# Side-chain replacements in an antibody against a tetratricopeptide repeat protein

The target, a tetratricopeptide repeat protein from Methylophaga: MASHHSLSIALIQQQDWQSAHQLIQQHDDMLSCMIHGYLHLLEGDKNNATYWYNRADQLLPVGSMEDELARLSKLSEAEAN

The starting antibody Fv, with its heavy-chain and light-chain variable domains: VH: QVQLQESGPGLVKPSQTLSLTCTVSAYSITSGNFWNWIRQHPGKGLEWIGYIIASGNTNYNPSLKSRVTISRDTSKNQFSLKLSSVTAADTAVYYCARLGRGTAFDSWGQGTTLTVSS VL: DIQMTQSPSSLSASVGDRVTITCRASQNIYRYLAWYQQKPGKVPKPLIYSKNNLQSGVPSRFSGSGSGTDFTLTISSLQPEDVATYFCHQGYNFLATFGAGTKLELK

The predicted pose of the binder on its target:
Amino acid sequence: MASHHSLSIALIQQQDWQSAHQLIQQHDDMLSCMIHGYLHLLEGDKNNATYWYNRADQLLPVGSMEDELARLSKLSEAEAN
Amino acid sequence: QVQLQESGPGLVKPSQTLSLTCTVSAYSITSGNFWNWIRQHPGKGLEWIGYIIASGNTNYNPSLKSRVTISRDTSKNQFSLKLSSVTAADTAVYYCARLGRGTAFDSWGQGTTLTVSS
Amino acid sequence: DIQMTQSPSSLSASVGDRVTITCRASQNIYRYLAWYQQKPGKVPKPLIYSKNNLQSGVPSRFSGSGSGTDFTLTISSLQPEDVATYFCHQGYNFLATFGAGTKLELK
Repeated sequence: MASHHSLSIALIQQQDWQSAHQLIQQHDDMLSCMIHGYLHLLEGDKNNATYWYNRADQLLPVGSMEDELARLSKLSEAEAN
Repeated sequence: QVQLQESGPGLVKPSQTLSLTCTVSAYSITSGNFWNWIRQHPGKGLEWIGYIIASGNTNYNPSLKSRVTISRDTSKNQFSLKLSSVTAADTAVYYCARLGRGTAFDSWGQGTTLTVSS
Repeated sequence: DIQMTQSPSSLSASVGDRVTITCRASQNIYRYLAWYQQKPGKVPKPLIYSKNNLQSGVPSRFSGSGSGTDFTLTISSLQPEDVATYFCHQGYNFLATFGAGTKLELK
């Protein structure tokens, strides 16, 4: 079964940010918080992006949006195993 | 387990800068969580002022942002509030608090009363 | 800004009564609602986080329910020590906002 992490990442990859946001914002585990923050970055909402990354004890990512999505995807895959 | 304690003056004159410090014990402010300032006006509800996180990044209430600075001294495990250009409207009890799991303020200081009076 | 509208503003009840206090958010905040108890002259004490999770040490007579925009704090059987003001708080976005409070008194 796909986790809410992998489902939300797949929706982001399909450019369906609204569906990914609605799914992930129902969860508050650390990886969910990072994915939620990432969606706020995509939406241009830096203050809320900062808030959700901070809930996961993370700073805003310093790399490209593409690099961060790859990082989150890798974390989601490691969790599934 | 974590304990927070506010310190600072109880009385400040209008136009001055309020300076408060929160000392944290039994938990390092660089180990995570949000370190917040919240105030409560006489007979009223609670107003969030802002936070600082382990990295030193801050966020502030937009209504106060032009007058607020939150900073930290990691060697003393303290974080501080400066609120400039105070008026009588800033009279309140000021709390420091930790925002923990589930987005709840799970630990609070005892509060320190600030009165702004000429 | 997400506004939190709390009702009633005050409430009188007898020992043993079931008490309900409501909180309405101006937009969907999902599960990111907390409840606090503040006794006179005391600091706020966390009761419930993430809408329905009891903080450690909080009596089981306290419970939270709701979703989206409408949330309820319930005290199943009021005790004398429950006299306090109760606040809700949304933690969905960075700008934390609180309800105005419900003052609970004994009849």

The site spans target helix residues Gln22, Gln25, Gln26, Met30, His36, Asn47, Asn48, Thr50, Tyr51, Trp52, Asn54 and Arg55, and loop residues His27, Asp28, Asp57 and Leu59. Numbering is sequential along each chain.

Every structure and binding outcome here is a prediction, with no experimental measurement behind it. Each round makes a replacement in the incumbent, the best design so far, and is judged against it.

## Round 1: light-chain Y32S

What happens when Tyr32 in CDR-L1 becomes serine?

Prediction: affinity falls sharply. The tyrosine hydrogen-bonds to the backbone of target Gln25 and His27 and rests against Asp28 and Trp52. With serine, the complex cannot be modelled reliably. A hydroxyl without the ring probably lacks the necessary reach and surface.

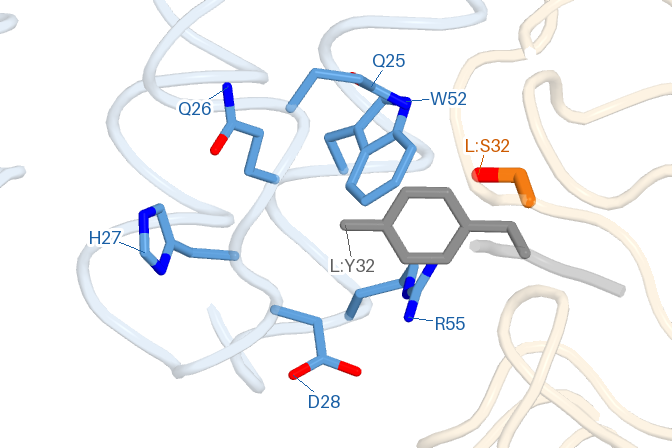
Light-chain Y32S near target Gln25, His27, Asp28 and Trp52, with the old side chain gray, the new one orange and target residues blue. Each close-up shows one of several predicted models, with close polar atoms joined by dashes; a bond that most other predictions lack is treated as absent in the text.

## Round 2: light-chain R31N

How does asparagine fare in place of Arg31 in CDR-L1?

Prediction: a large loss. The arginine only grazes target Gln26, yet the variant has no dependable binding geometry. Losing the positive charge may matter, but so faint a contact does not explain the result.

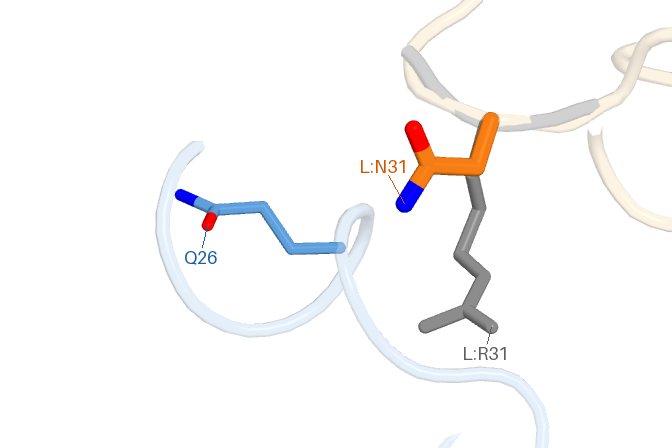
Light-chain R31N near target Gln26, with the variant overlaid on the earlier pose.

## Round 3: heavy-chain N33I

What follows from putting isoleucine at Asn33 in CDR-H1?

Prediction: the variant underperforms in silico. Neither the polar amide nor its branched, hydrophobic successor keeps a lasting hold on the target, so the contacts leave this loss unexplained.

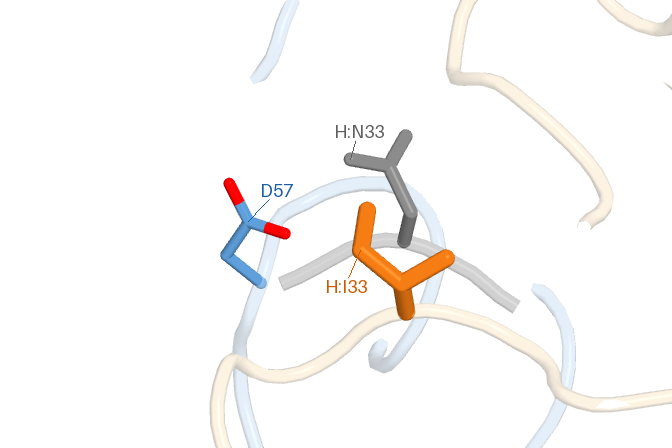
Heavy-chain N33I near target Asp57.

## Round 4: light-chain N93S

Does it matter whether CDR-L3 has asparagine or serine at position 93?

Prediction: affinity is essentially unchanged, and the incumbent stays. Both residues merely brush target Asn48 and Tyr51, suggesting that either small polar group will do. Elsewhere, heavy-chain Tyr51 gains a hydrogen bond to target Asn54, while heavy-chain Thr103 stops resting against target Arg55.

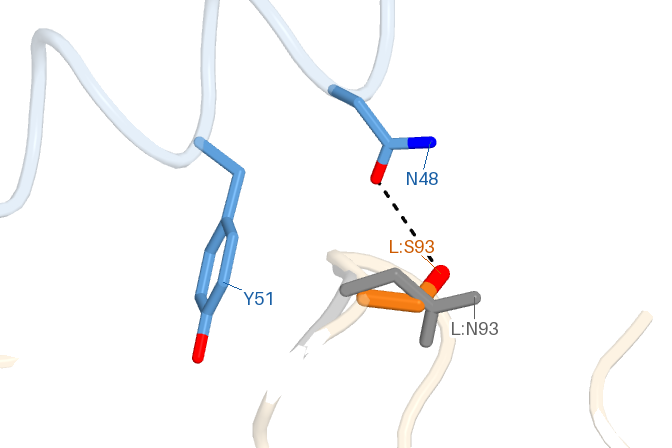
Light-chain N93S near target Asn48 and Tyr51.

## Round 5: light-chain Y32I

What does isoleucine do in place of Tyr32?

Prediction: the effect is strongly negative. No trustworthy arrangement replaces the tyrosine's contacts with target Gln25, His27, Asp28 and Trp52. Isoleucine is hydrophobic but has neither a flat ring nor a hydrogen-bonding side chain. Taken with serine, it suggests that neither polarity nor hydrophobic bulk is enough alone.

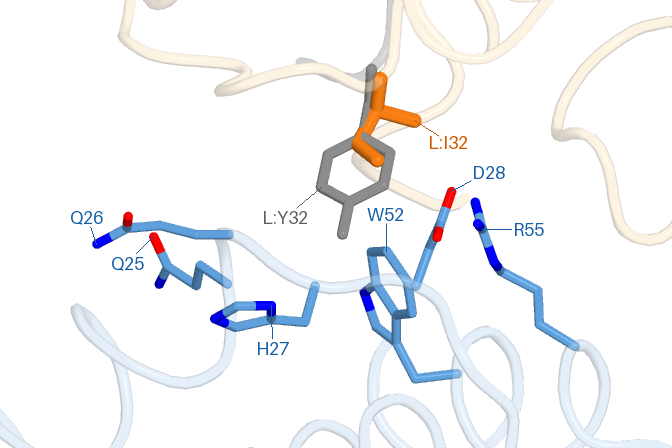
Light-chain Y32I near target Gln25, His27, Asp28 and Trp52.

## Round 6: light-chain F94L

How does the design respond when Phe94 in CDR-L3 becomes leucine?

Prediction: it binds far worse. The phenylalanine lies against target Asn47 and Tyr51, and its backbone hydrogen-bonds to Asn48. With leucine, the antibody's placement is uncertain. Leucine keeps the hydrophobic character, so the ring's broad face is probably what is missed.

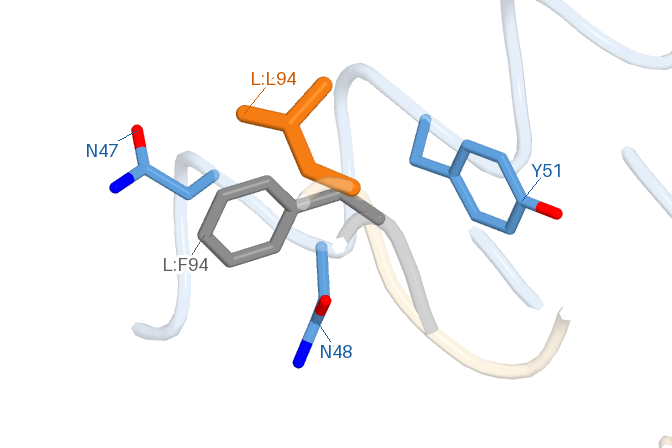
Light-chain F94L near target Asn47, Asn48 and Tyr51.

## Round 7: heavy-chain F34L

What does the same exchange do at Phe34 in CDR-H1?

Prediction: affinity rises, and this variant becomes the incumbent. Leucine touches target Tyr51, Asn54 and Arg55, just as phenylalanine does. The new contacts are elsewhere: heavy-chain Tyr51 now leans on target Asn54 and hydrogen-bonds to it, and heavy-chain Asn57 bonds to it too. The smaller side chain may let CDR-H2 settle closer to the helix.

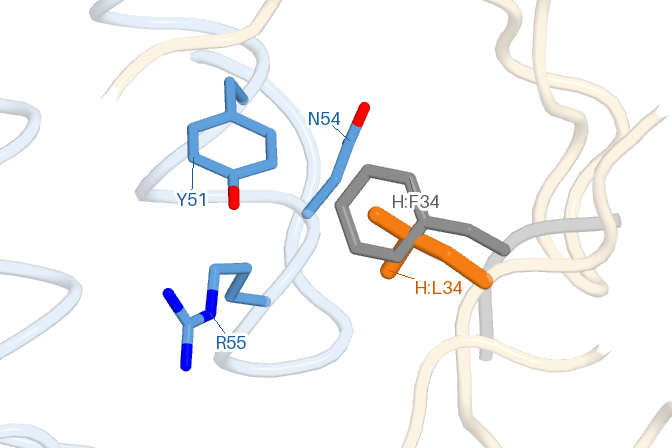
Heavy-chain F34L near target Tyr51, Asn54 and Arg55.

## Round 8: light-chain Y92K

What is the effect of lysine at Tyr92 in CDR-L3?

Prediction: affinity drops steeply. The tyrosine hydrogen-bonds to target Gln25, nestles against Gln25, His36 and Trp52, and bonds to Trp52 through its own backbone. The lysine variant yields no reliable complex. A flexible, charged chain is presumably a poor substitute for a rigid ring with a polar tip.

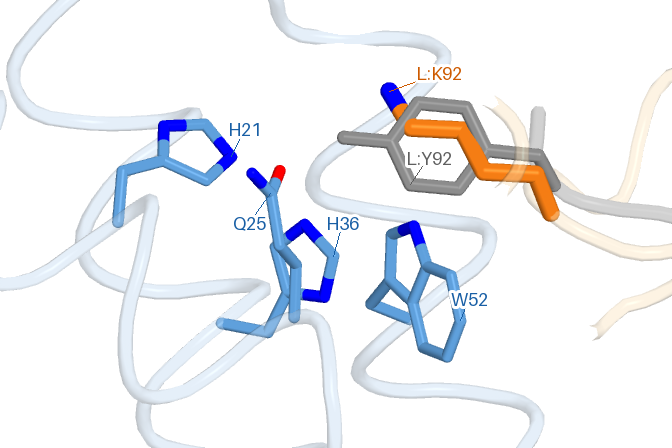
Light-chain Y92K near target Gln25, His36 and Trp52, with the variant overlaid on the earlier pose.

## Round 9: light-chain F94N

How does asparagine compare with Phe94?

Prediction: it underperforms badly in silico. Where phenylalanine covers target Asn47 and Tyr51, asparagine leaves the binding geometry unresolved. An amide could in principle pair with the nearby target asparagines, but that seems no substitute for aromatic surface.

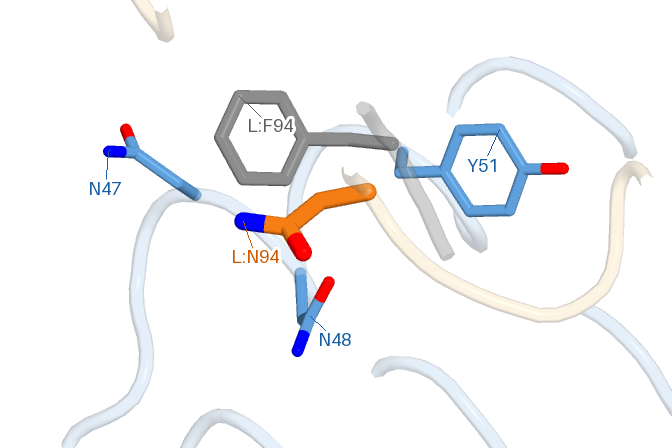
Light-chain F94N near target Asn47, Asn48 and Tyr51.

## Round 10: light-chain G91S

What happens when Gly91 in CDR-L3 becomes serine?

Prediction: no appreciable change, so glycine stays. Serine keeps the backbone hydrogen bond to target Tyr51 and adds one to Arg55, while the backbone of heavy-chain Asn33 bonds to target Asp57. Extra hydrogen bonds need not bring a net gain, perhaps because they displace bonds to water.

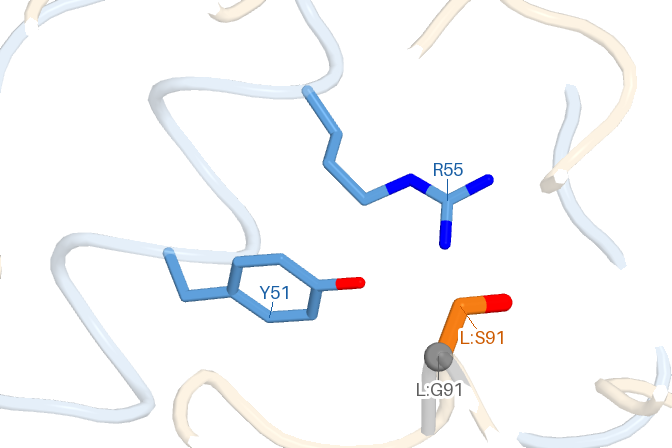
Light-chain G91S near target Tyr51 and Arg55.

## Round 11: light-chain G91K

And what if Gly91 becomes lysine?

Prediction: a severe loss. Glycine brings its backbone close enough to bond with target Tyr51, whereas the lysine variant cannot be placed with confidence. A long side chain probably crowds this close approach, and its charge may be unwelcome near target Arg55.

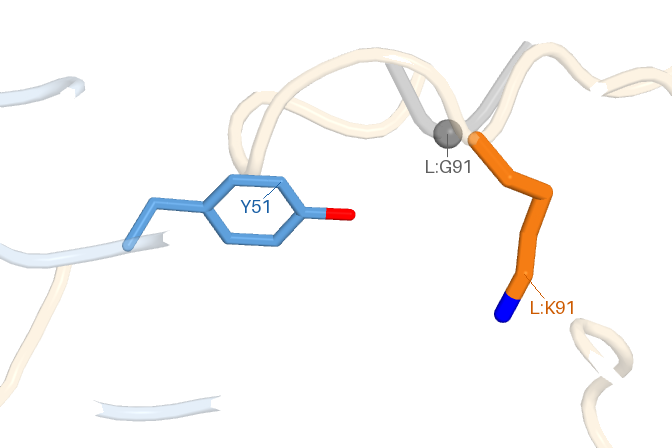
Light-chain G91K near target Tyr51, with the variant overlaid on the earlier pose.

## Round 12: light-chain Y32H

What comes of replacing Tyr32 with histidine?

Prediction: the variant outperforms in silico and becomes the incumbent, carrying heavy-chain F34L with it. Histidine keeps the tyrosine's bond to the target Gln25 backbone and its contact with Trp52, but trades the His27 backbone bond for a hydrogen bond to Arg55. Unlike serine or isoleucine, it combines a flat ring with polar atoms, which may be what this position needs.

The other chain adjusts too. Heavy-chain Ile53 meets target Thr50, and heavy-chain Asn59 touches and bonds to target Asn47. Heavy-chain Leu34 leaves target Arg55, and heavy-chain Tyr51 loses its contact with target Tyr51 and its bond to target Asn54. The gain may therefore reflect the whole rearrangement.

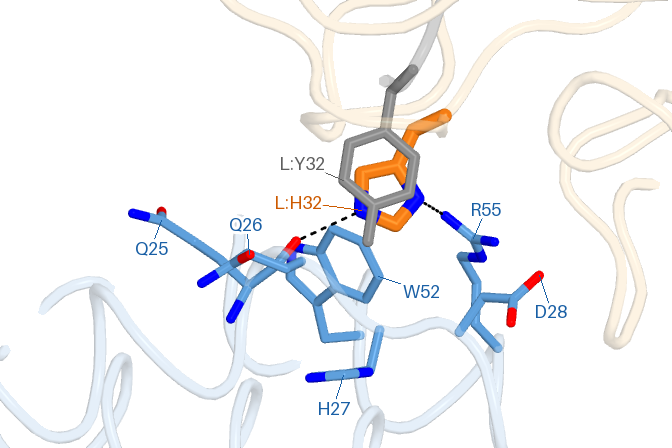
Light-chain Y32H near target Gln25, His27, Trp52 and Arg55.

## Round 13: light-chain G91S

How does serine at Gly91 fare with light-chain His32 present?

Prediction: the effect is markedly negative. Glycine now bonds through its backbone to both target Tyr51 and Arg55, and serine does the same, but heavy-chain Thr103 loses its hydrogen bond to target Arg55. With His32 also engaging that arginine, there may be less room for a side chain. A replacement that is neutral in one design can be costly in a close relative.

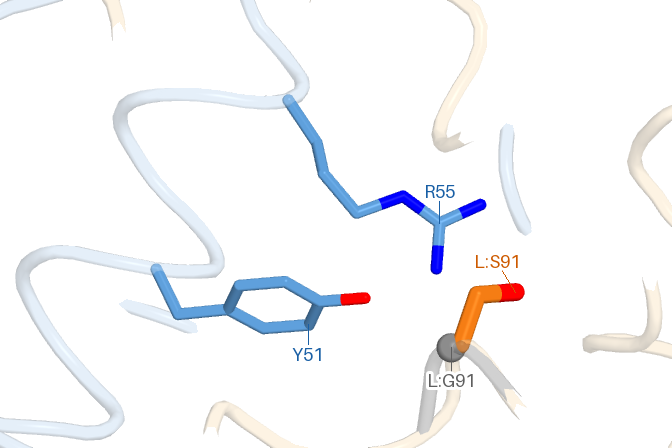
Light-chain G91S near target Tyr51 and Arg55.

## Round 14: light-chain F94K

What does lysine do in place of Phe94?

Prediction: the design binds much worse. The phenylalanine now lies against target Asn47, Asn48 and Tyr51 and retains its backbone bond to Asn48. Lysine gives no credible bound arrangement. Hydrophobic, polar and charged replacements all lose heavily here, which points to the ring they all lack.

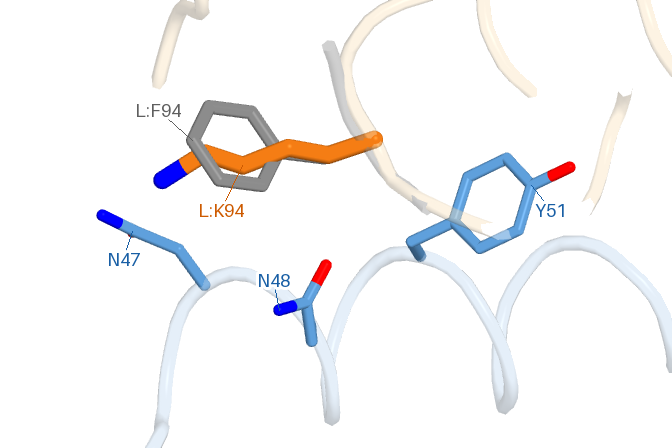
Light-chain F94K near target Asn47, Asn48 and Tyr51.

## Round 15: light-chain Y92W

How does tryptophan compare with Tyr92?

Prediction: affinity falls. Tryptophan keeps the contact with target Gln25 and the backbone bond to Trp52, and it rests against His36 and Trp52, which the incumbent's tyrosine no longer does. Light-chain Arg31 also meets target Gln26, and light-chain Ser50 meets target Asp28. However, the hydrogen bond to Gln25 disappears, and the added surface apparently cannot make up for the hydroxyl.

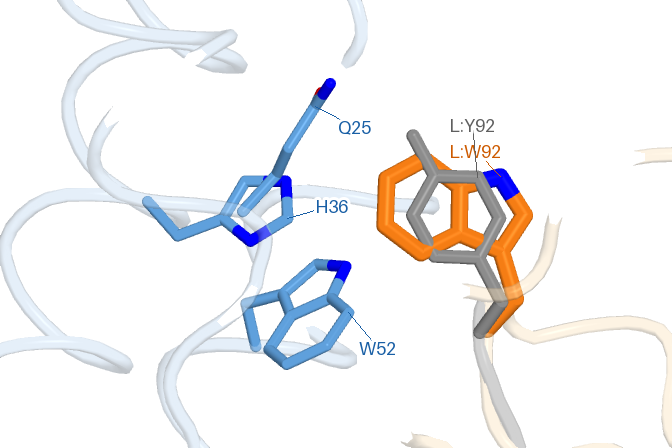
Light-chain Y92W near target Gln25, His36 and Trp52.

## Round 16: light-chain R31Y

What follows when Arg31 becomes tyrosine?

Prediction: a large loss. In the incumbent, the arginine lies against target Asp28 and forms a salt bridge with it. Tyrosine instead touches target Gln25 and Gln26 and bonds to the backbone of Gln25, Gln26 and His27. The antibody shifts: the heavy-chain contacts gained in round 12 vanish, and those lost then return. Both neutral replacements fare poorly here, so the charge probably matters, although the salt bridge is absent from the starting model.

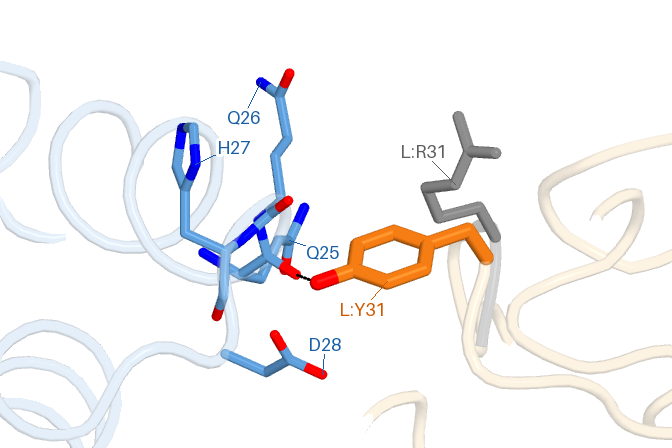
Light-chain R31Y near target Gln25, Gln26, His27 and Asp28, with the earlier antibody overlaid on the new pose.

## The resulting design

The best design carries heavy-chain F34L and light-chain Y32H. It is predicted to bind far better than the starting antibody, and its interface is modelled with confidence.

Its sequence: VH: QVQLQESGPGLVKPSQTLSLTCTVSAYSITSGNLWNWIRQHPGKGLEWIGYIIASGNTNYNPSLKSRVTISRDTSKNQFSLKLSSVTAADTAVYYCARLGRGTAFDSWGQGTTLTVSS VL: DIQMTQSPSSLSASVGDRVTITCRASQNIYRHLAWYQQKPGKVPKPLIYSKNNLQSGVPSRFSGSGSGTDFTLTISSLQPEDVATYFCHQGYNFLATFGAGTKLELK

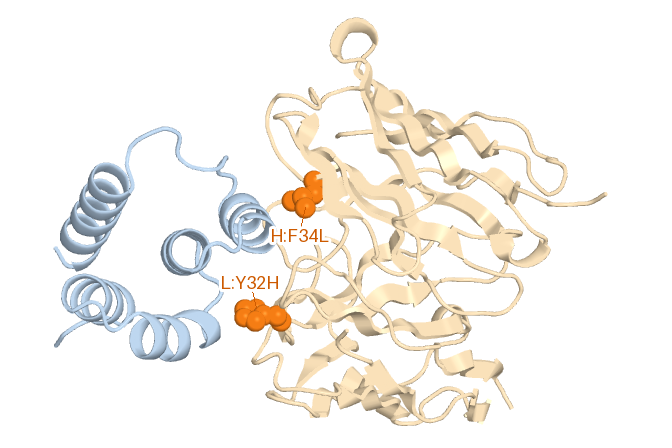
The whole final complex, with the target pale blue, the antibody pale orange and side chains that differ from the start as orange spheres.

## What does this target want from a binder?

The predictions favor a light chain with rings at particular positions. Light-chain position 32 does best with histidine, a compact polar ring reaching target Gln25, Trp52 and Arg55. Light-chain 92 favors tyrosine, which hydrogen-bonds to target Gln25, and light-chain 94 favors phenylalanine against target Asn47, Asn48 and Tyr51. Arginine is preferred at light-chain 31, opposite target Asp28, and glycine at light-chain 91, whose backbone bonds to target Tyr51 and Arg55. Light-chain 93 accepts asparagine or serine.

The models also favor leucine over phenylalanine at heavy-chain 34, beside target Asn54, and asparagine over isoleucine at heavy-chain 33. Light-chain Tyr30 and Ser50 and heavy-chain Ile53, Asn59 and CDR-H3 contribute contacts too, but their preferences are untested.

The predictions argue against removing the rings at light-chain 32, 92 and 94, neutralizing light-chain 31, or giving light-chain 91 a side chain once His32 is present. They also warn against choosing a replacement simply because it adds contacts, since it may disturb more useful ones.